Researcher: The target is adenine phosphoribosyltransferase from Pseudothermotoga lettingae: MDLRKFIRDIPDFPFEGIIFRDVTPLLKNPQAFQAAIDKMAETVSDIDFDLIVAPEARGFIFGSALAYKLHKGFIPVRKPGKLPYETTSIEYDLEYGTAKLQIHSDAIDKGEKILLVDDVLATGGTANAIAQLVKKLGGEVAGTCFLVELTYLNPRERLRDYLIRTVISY

The starting minibinder is: KKIEAILIDEDPDKGDIYLLVFEKKGKFYLIYYNAKIPDIEEASKLFLYDPKTQKIEKEKFSKDFLNQ

Predicted starting complex, target first:
């Protein structure tokens, strides 16, 4: 199955002359969504890990579905004010501003092996920040997995210390 | 030539961020567009980007930049 066929091109969004790549048809089609998760699972079949960590919002979709398929636990990473109970935070700079992410302080035990999962790998900034959160809790980043990679941004350079697995390349 | 956009960050409080990527006159550019900000020039941050080194340099964005 060619998953790119389920990414809708929306012309003139956000501006005239732009083509927005919309992943929602992939989510709606049960065969396409299942194939996406199956391909992600295949890419990490050689990686030994204990838990999946993924950020809100769309990382939850792919991270939780993958965790279910692989019989792994799932740990959410959220923006400030969204996780009640004790949290650990990371503040980091992005091209478009400063961002902050949080994880429960008890989410990861020392030495646990983590797969980072998100929908899109762009410049690698968010993934790198989540990897630092995992390390703050004493965990190990066993690998990273993304549905879409924007290869023309060369995110693999920023994440060169990690195993990177992707399904759809642009 | 062809300018493609993808949603890269969702934040109901700060605004959703769209990344626009394109090549123009042999140079590679990134525009980060915040969908919550009404004025296009205020909402858009333009960068010259070298994917080999990931070096990024802020550039001045204007509405006319997209038409050149």
């Amino acid at each position: 199955m060619d998953l790119r066929k389920f990414i809708r091109d929306i012309p003139d969004f956000p501006f005239e002359g732009i083509i927005f790549r919309d992943v929602t048809p992939l989510l709606k089609n049960p065969q396409a969504f299942q194939a996406a998760i199956d391909k992600m699972a295949e890419t990490v079949s050689d990686i030994d890990f204990d838990l999946i960590v993924a950020p809100e919002a769309r990382g939850f979709i792919f991270g939780s579905a993958l965790a279910y398929k692989l019989h792994k636990g799932f740990i959410p990473v959220r923006k400030p004010g969204k996780l009640p109970y004790e949290t650990t935070s990371i503040e980091y700079d992005l091209e478009y501003g400063t961002a902050k992410l949080q994880i429960h302080s008890d989410a990861i035990d020392k030495g646990e092996k983590i797969l980072l999962v998100d929908d899109v790998l762009a410049t690698g900034g968010t993934a790198n920040a989540i990897a630092q959160l995992v390390k703050k809790l004493g965990g190990e980043v066993a690998g990273t997995c993304f549905l879409v990679e924007l290869t023309y941004l060369n995110p693999r350079e920023r994440l060169r210390d990690y195993l990177i697995r992707t399904v759809i390349s642009y | 030539k062809k300018i493609e956009a993808i949603l890269i960050d969702e934040d109901p409080d700060k605004g959703d961020i769209y990344l626009l990527v394109f090549e123009k006159k042999g140079k590679f550019y990134l525009i980060y567009y915040n969908a919550k900000i009404p004025d296009i020039e205020e909402a858009s941050k333009l960068f010259l980007y070298d994917p080999k080194t990931q070096k990024i340099e802020k550039e001045k964005f204007s509405k006319d930049f997209l038409n050149q």

Where do they meet?

Modeller: The binder's first strand pairs with target Ile19 and Arg21. Its side chains meet a hydrophobic stretch from Phe13 to Phe20, the basic Arg58 and Lys79, and patches at Glu95/Tyr96 and Tyr152/Leu153. All structures and outcomes here are computed, with no experiment behind them.

Researcher: Tell me plainly whether alanine in place of Ile8, with tyrosine in place of Phe28, helps or harms binding.

Modeller: Neither, by prediction. Binder Ile8 only grazes the target, so shortening it removes little contact. Tyr28 keeps target Tyr152 but loses Leu153. The starting design remains the parent sequence.

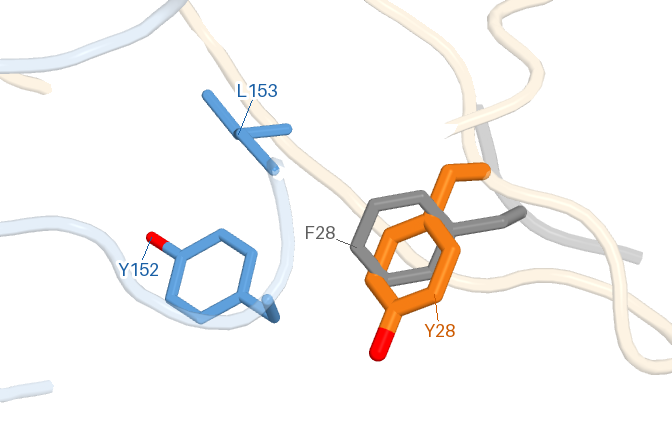
Tyrosine in place of Phe28 near Tyr152 and Leu153, with the old side chain gray, the new orange and target residues blue. The close-ups each come from a single predicted structure, whose polar contacts are dashed; a bond that most other predictions lack is treated as absent in the text.

Researcher: What do leucine in place of Ala5 and tryptophan in place of Leu66 do to affinity?

Modeller: They lower predicted affinity sharply, leaving no reliable bound arrangement. In the parent sequence, Ala5 sits in the paired strand against target Phe20, and loop residue Leu66 touches Phe15. Either larger side chain could cause crowding, and neither is kept.

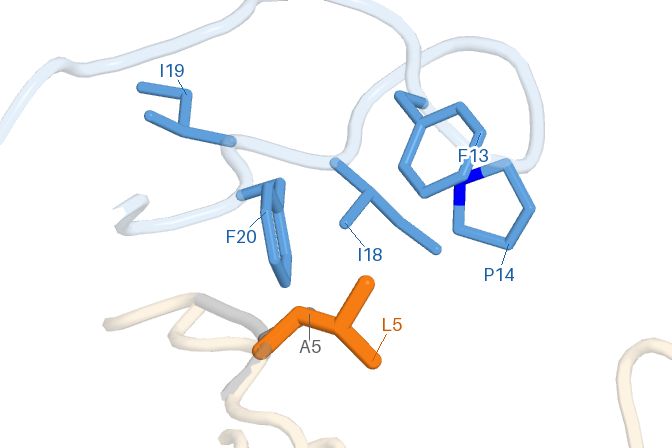
Leucine in place of Ala5, with target Phe13, Pro14 and Ile18 to Phe20.

Researcher: What is the expected effect of valine in place of both Ala5 and Ile17?

Modeller: Weaker binding is expected, so both are dropped. Val17 still meets target Tyr96. Val5 touches more of the target than alanine does, but the backbone hydrogen bonds to Ile19 disappear. Its branched side chain may disturb the strand pairing, though the mutations aren't separated.

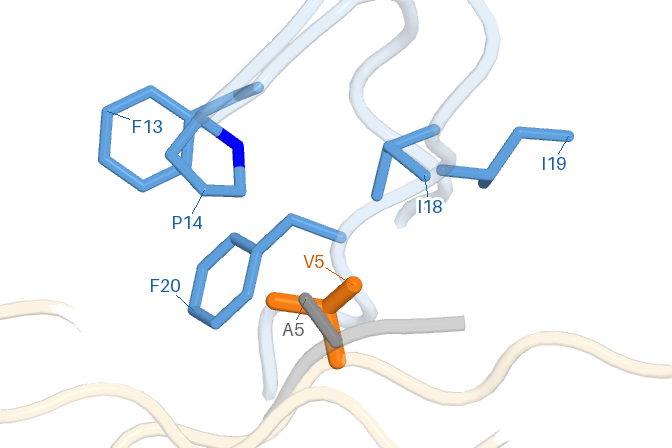
Valine in place of Ala5, with target Phe13, Pro14 and Ile18 to Phe20.

Researcher: Does leucine in place of Phe28, alone, help or harm?

Modeller: It helps predicted binding, and this variant becomes the parent sequence. On the binder's third strand, phenylalanine rests against target Tyr152 and Leu153, whereas leucine hardly reaches them. The contacts don't explain the gain.

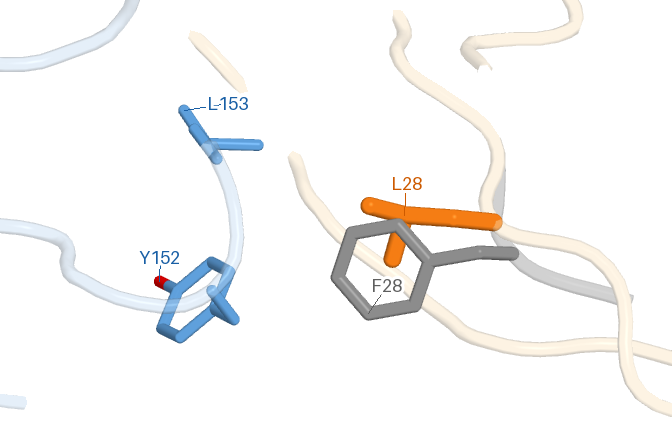
Leucine in place of Phe28, beside target Tyr152 and Leu153.

Researcher: What does glutamine in place of Ala5 do to affinity?

Modeller: It lowers modelled affinity greatly, so alanine stays. Gln5 keeps the backbone bonds and adds contact with target Ile18, but binder Leu7 loses Phe20 and binder Tyr18 loses Phe13. A longer side chain probably disrupts the hydrophobic packing around it.

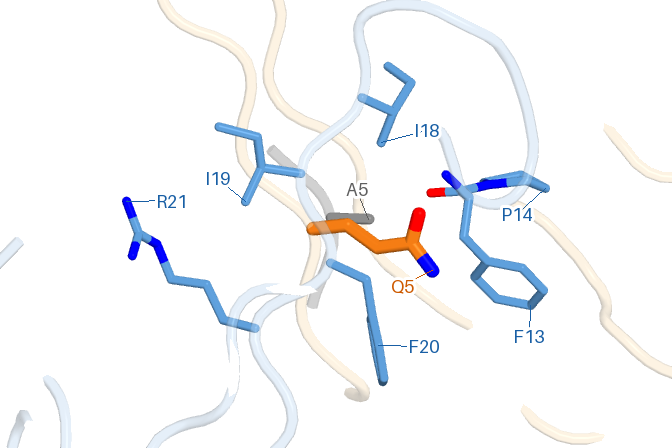
Glutamine in place of Ala5, with target Phe13, Pro14 and Ile18 to Arg21.

Researcher: What should I expect from tryptophan in place of Ile6 with threonine in place of Gln54?

Modeller: Enhanced binding is expected, and both enter the parent sequence. On the first strand, Ile6 touches only target Val120. Trp6 also reaches Arg21, Val148, Leu150 and Tyr170, and hydrogen-bonds to Tyr152. Thr54 stays against Glu157 and Arg158 but gives up glutamine's bonds to the Thr123 and Asn154 backbone. A large ring filling a mostly hydrophobic pocket is a plausible cause, although neither mutation appears alone.

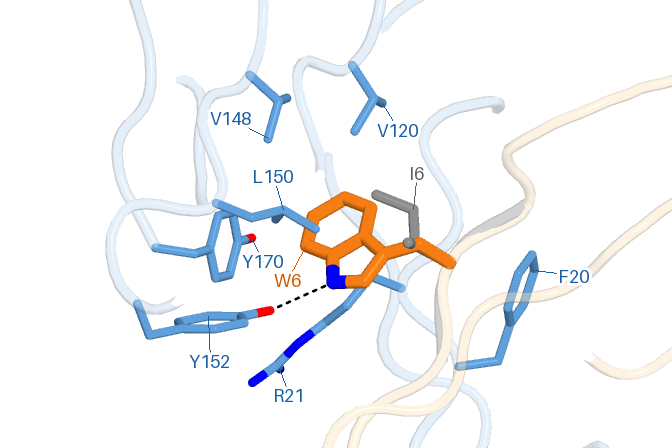
Tryptophan in place of Ile6, among target Arg21, Val120, Val148, Leu150, Tyr152 and Tyr170.

Researcher: Does isoleucine in place of Ala5, with phenylalanine in place of Leu20, help or harm?

Modeller: It harms predicted binding badly, and both are discarded. Binder Phe20 meets target Pro14, Phe15 and Ile18, as leucine does. Ile5 keeps the backbone bonds and adds Ile18. Crowding at position 5 would fit the earlier variants, but the new ring may contribute.

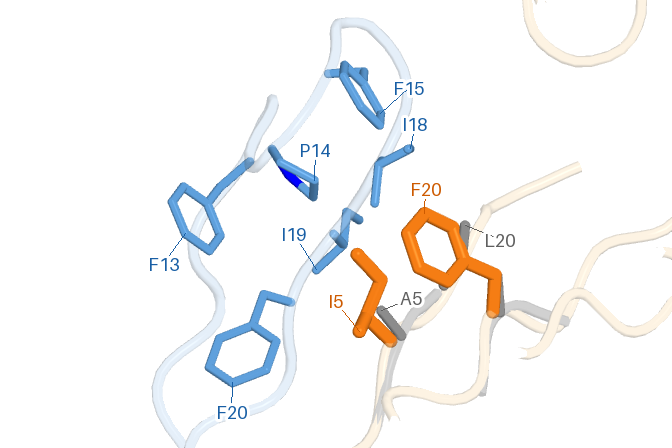
Isoleucine in place of Ala5 and phenylalanine in place of Leu20, with target Phe13 to Phe15 and Ile18 to Phe20.

Researcher: How do methionine in place of Leu28 and asparagine in place of Leu66 affect affinity?

Modeller: Predicted affinity holds steady, so the parent sequence stands. Met28 settles against target Tyr152. The polar Asn66 lets go of target Phe15, but binder Phe65 moves into contact with it, perhaps compensating.

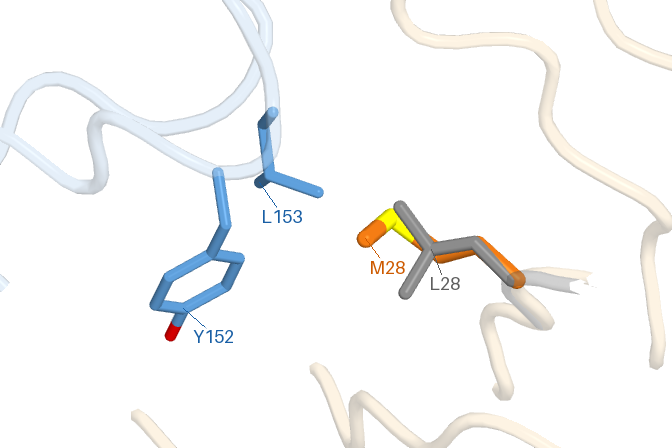
Methionine in place of Leu28, near target Tyr152 and Leu153.

Researcher: What is expected of arginine in place of Ile17 with tryptophan in place of Tyr49?

Modeller: No real effect on binding is expected, and neither is adopted. Arg17 lies against target Tyr96, as isoleucine does. On the fourth strand, Trp49 preserves tyrosine's contacts with Thr123 and Leu153 and its hydrogen bond to the Leu153 backbone, while adding Arg158. Either ring seems able to pack and donate that bond.

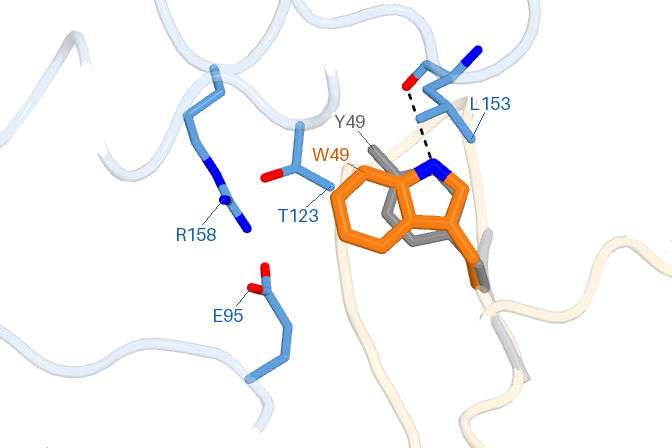
Tryptophan in place of Tyr49, with target Glu95, Thr123, Leu153 and Arg158.

Researcher: Plainly, does serine in place of Ile56 help or harm?

Modeller: It harms modelled binding severely, so isoleucine stays. Ile56, on the fifth strand, leans on target Glu95, while serine makes no lasting contact. Binder Asp11 also loses its salt bridge to Lys79, Lys45 its bond to the Tyr96 backbone, and Tyr49 its contact with Thr123. Isoleucine's hydrophobic bulk may hold this whole side in position.

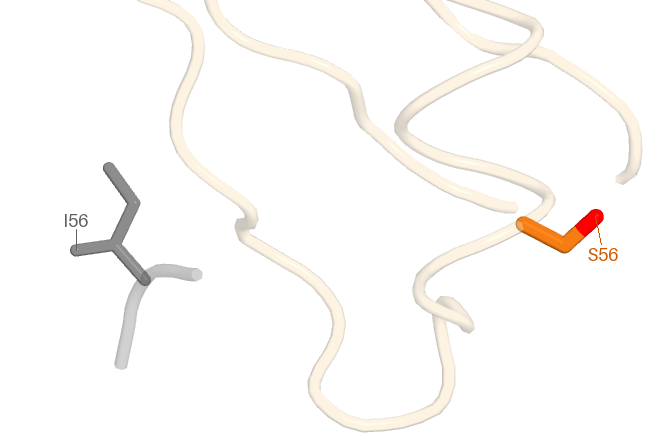
Serine in place of Ile56, with the old binder superimposed on the new pose and no target residue near enough to draw.

Researcher: What does phenylalanine in place of Tyr33 do to affinity?

Modeller: Nothing meaningful in the prediction, and tyrosine remains. Both rings sit on the third strand against target Pro14 and Phe15, which suggests the hydroxyl is dispensable.

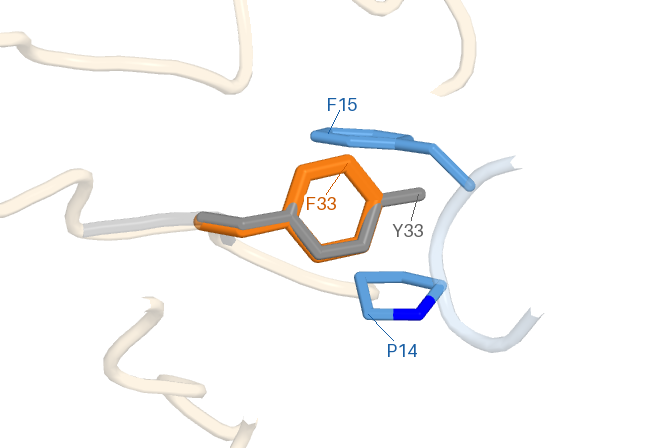
Phenylalanine in place of Tyr33, beside target Pro14 and Phe15.

Researcher: What is the expected effect of histidine in place of Lys14?

Modeller: Binding is expected to stay about the same. Neither side chain at this binder loop position engages the target consistently. The parent sequence keeps lysine.

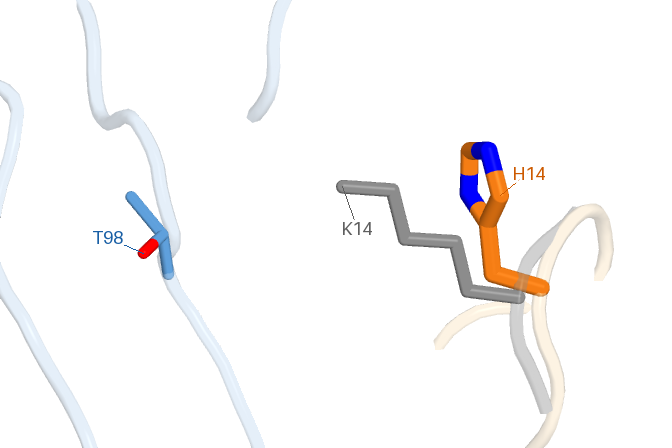
Histidine in place of Lys14, with target Thr98.

Researcher: Does glutamine in place of Asp11, with valine in place of Tyr49, help or harm?

Modeller: It harms predicted binding, and both are dropped. Neutral Gln11 cannot form aspartate's salt bridge with target Lys79. Val49 loses Thr123 and Leu153, and its side chain cannot hydrogen-bond. Binder Lys45 and Pro51 lose hydrogen bonds too. Either mutation could be responsible.

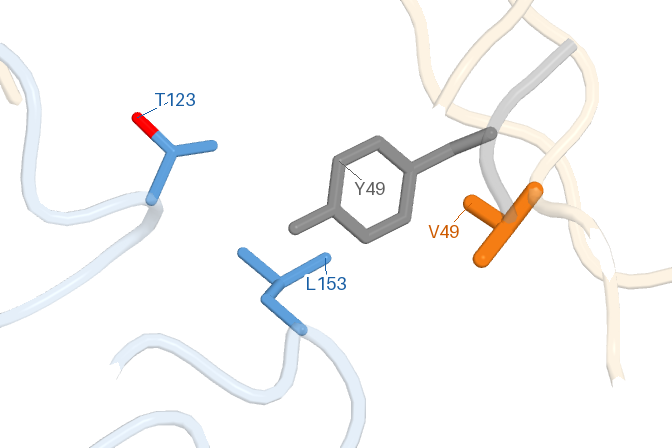
Valine in place of Tyr49, with target Thr123 and Leu153.

Researcher: What does tyrosine in place of Glu4 do to affinity?

Modeller: It raises predicted affinity, and the parent sequence takes it on. Glu4, on the paired strand, has a salt bridge to target Arg21 and a hydrogen bond to Tyr152. Tyr4 gives up both and lies against Ile19 and Arg21. Covering those side chains with a ring may be worth more than the charge pair.

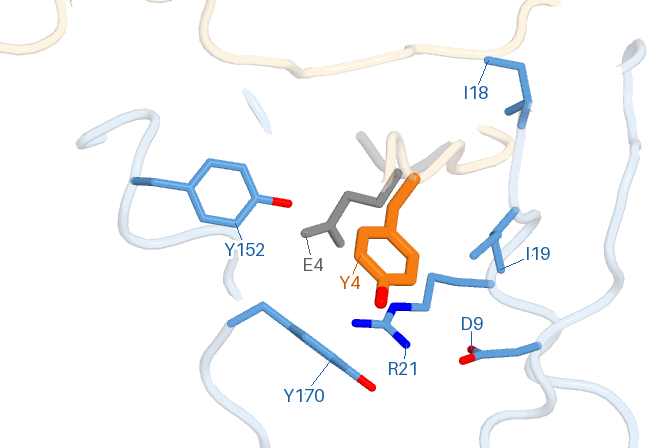
Tyrosine in place of Glu4, with target Asp9, Ile19, Arg21 and Tyr152.

Researcher: What should I expect from alanine in place of Leu20 with asparagine in place of Ile40?

Modeller: Little change in binding is expected, so neither is kept. Ala20, on the second strand, and Asn40, in a loop, both lose target Phe15, though alanine still touches Ile18. Binder Glu10 gains a bond to the Arg58 backbone, possibly offsetting that.

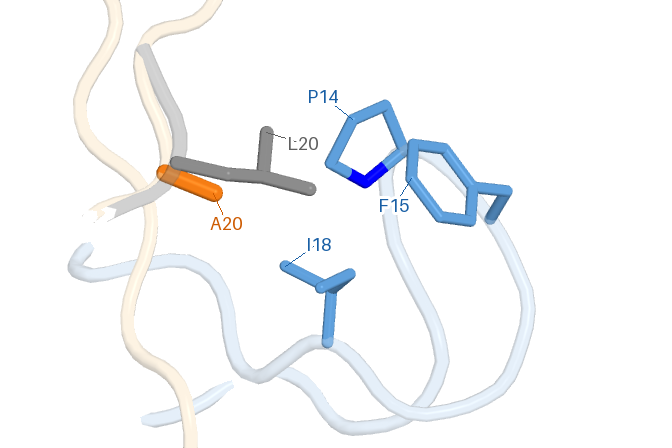
Alanine in place of Leu20, with target Pro14, Phe15 and Ile18.

Researcher: Does alanine in place of Leu20 help or harm by itself?

Modeller: Neither, as modelled, and leucine stays. Ala20 again keeps target Ile18 and loses Phe15, which binder Phe61 now touches. The Glu10 bond reappears. Leucine's bulk seems unnecessary here.

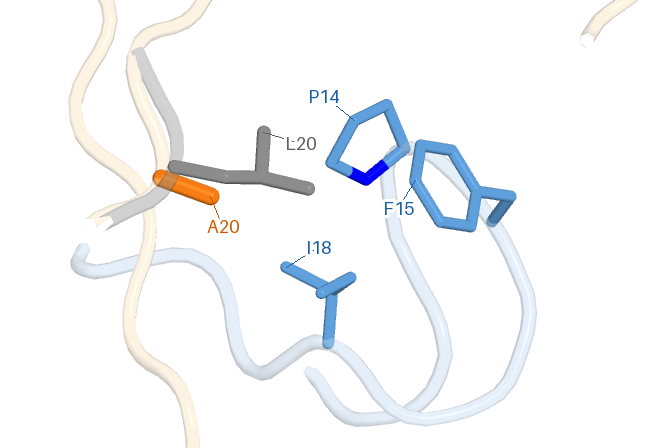
Alanine in place of Leu20 as a single mutation, with target Pro14, Phe15 and Ile18.

Researcher: Which design is best overall?

Modeller: The one carrying Tyr4, Trp6, Leu28 and Thr54. It is predicted to bind far better than the start, with a confidently modelled interface.

Its sequence is: KKIYAWLIDEDPDKGDIYLLVFEKKGKLYLIYYNAKIPDIEEASKLFLYDPKTTKIEKEKFSKDFLNQ

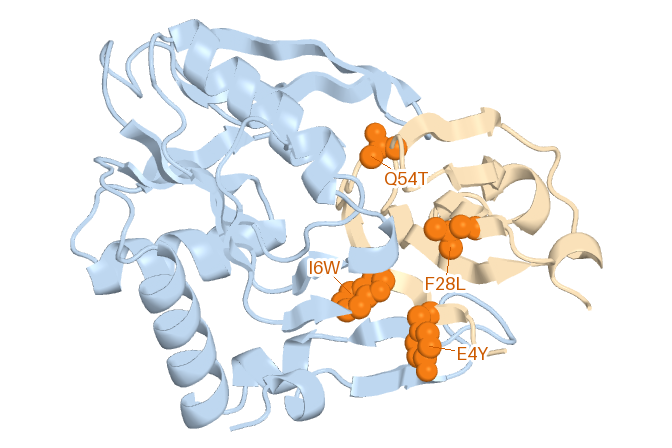
The final complex, with the target pale blue, the binder pale orange and side chains that differ from the start as orange spheres.

Researcher: What does this target want from a binder?

Modeller: The predictions favor a strand paired with target Ile19 and Arg21. Along it, they favor tyrosine at binder position 4 over those side chains, a small alanine at 5 against target Phe20, and tryptophan at 6 in the pocket by Val120 and Leu150, the last seen only alongside Thr54.

Elsewhere they favor hydrophobic bulk at binder position 56, leucine over phenylalanine at 28, and probably a hydrogen-bonding aromatic at 49. Binder Asp9, Glu10 and Asp11 complement target Arg58 and Lys79, though their individual worth is unresolved. Individual binder contacts around Phe15 look more forgiving.

Avoid enlarging Ala5, putting a small polar residue at 56, or removing the charge at 11 together with the ring at 49. Extra contact alone does not ensure better predicted binding.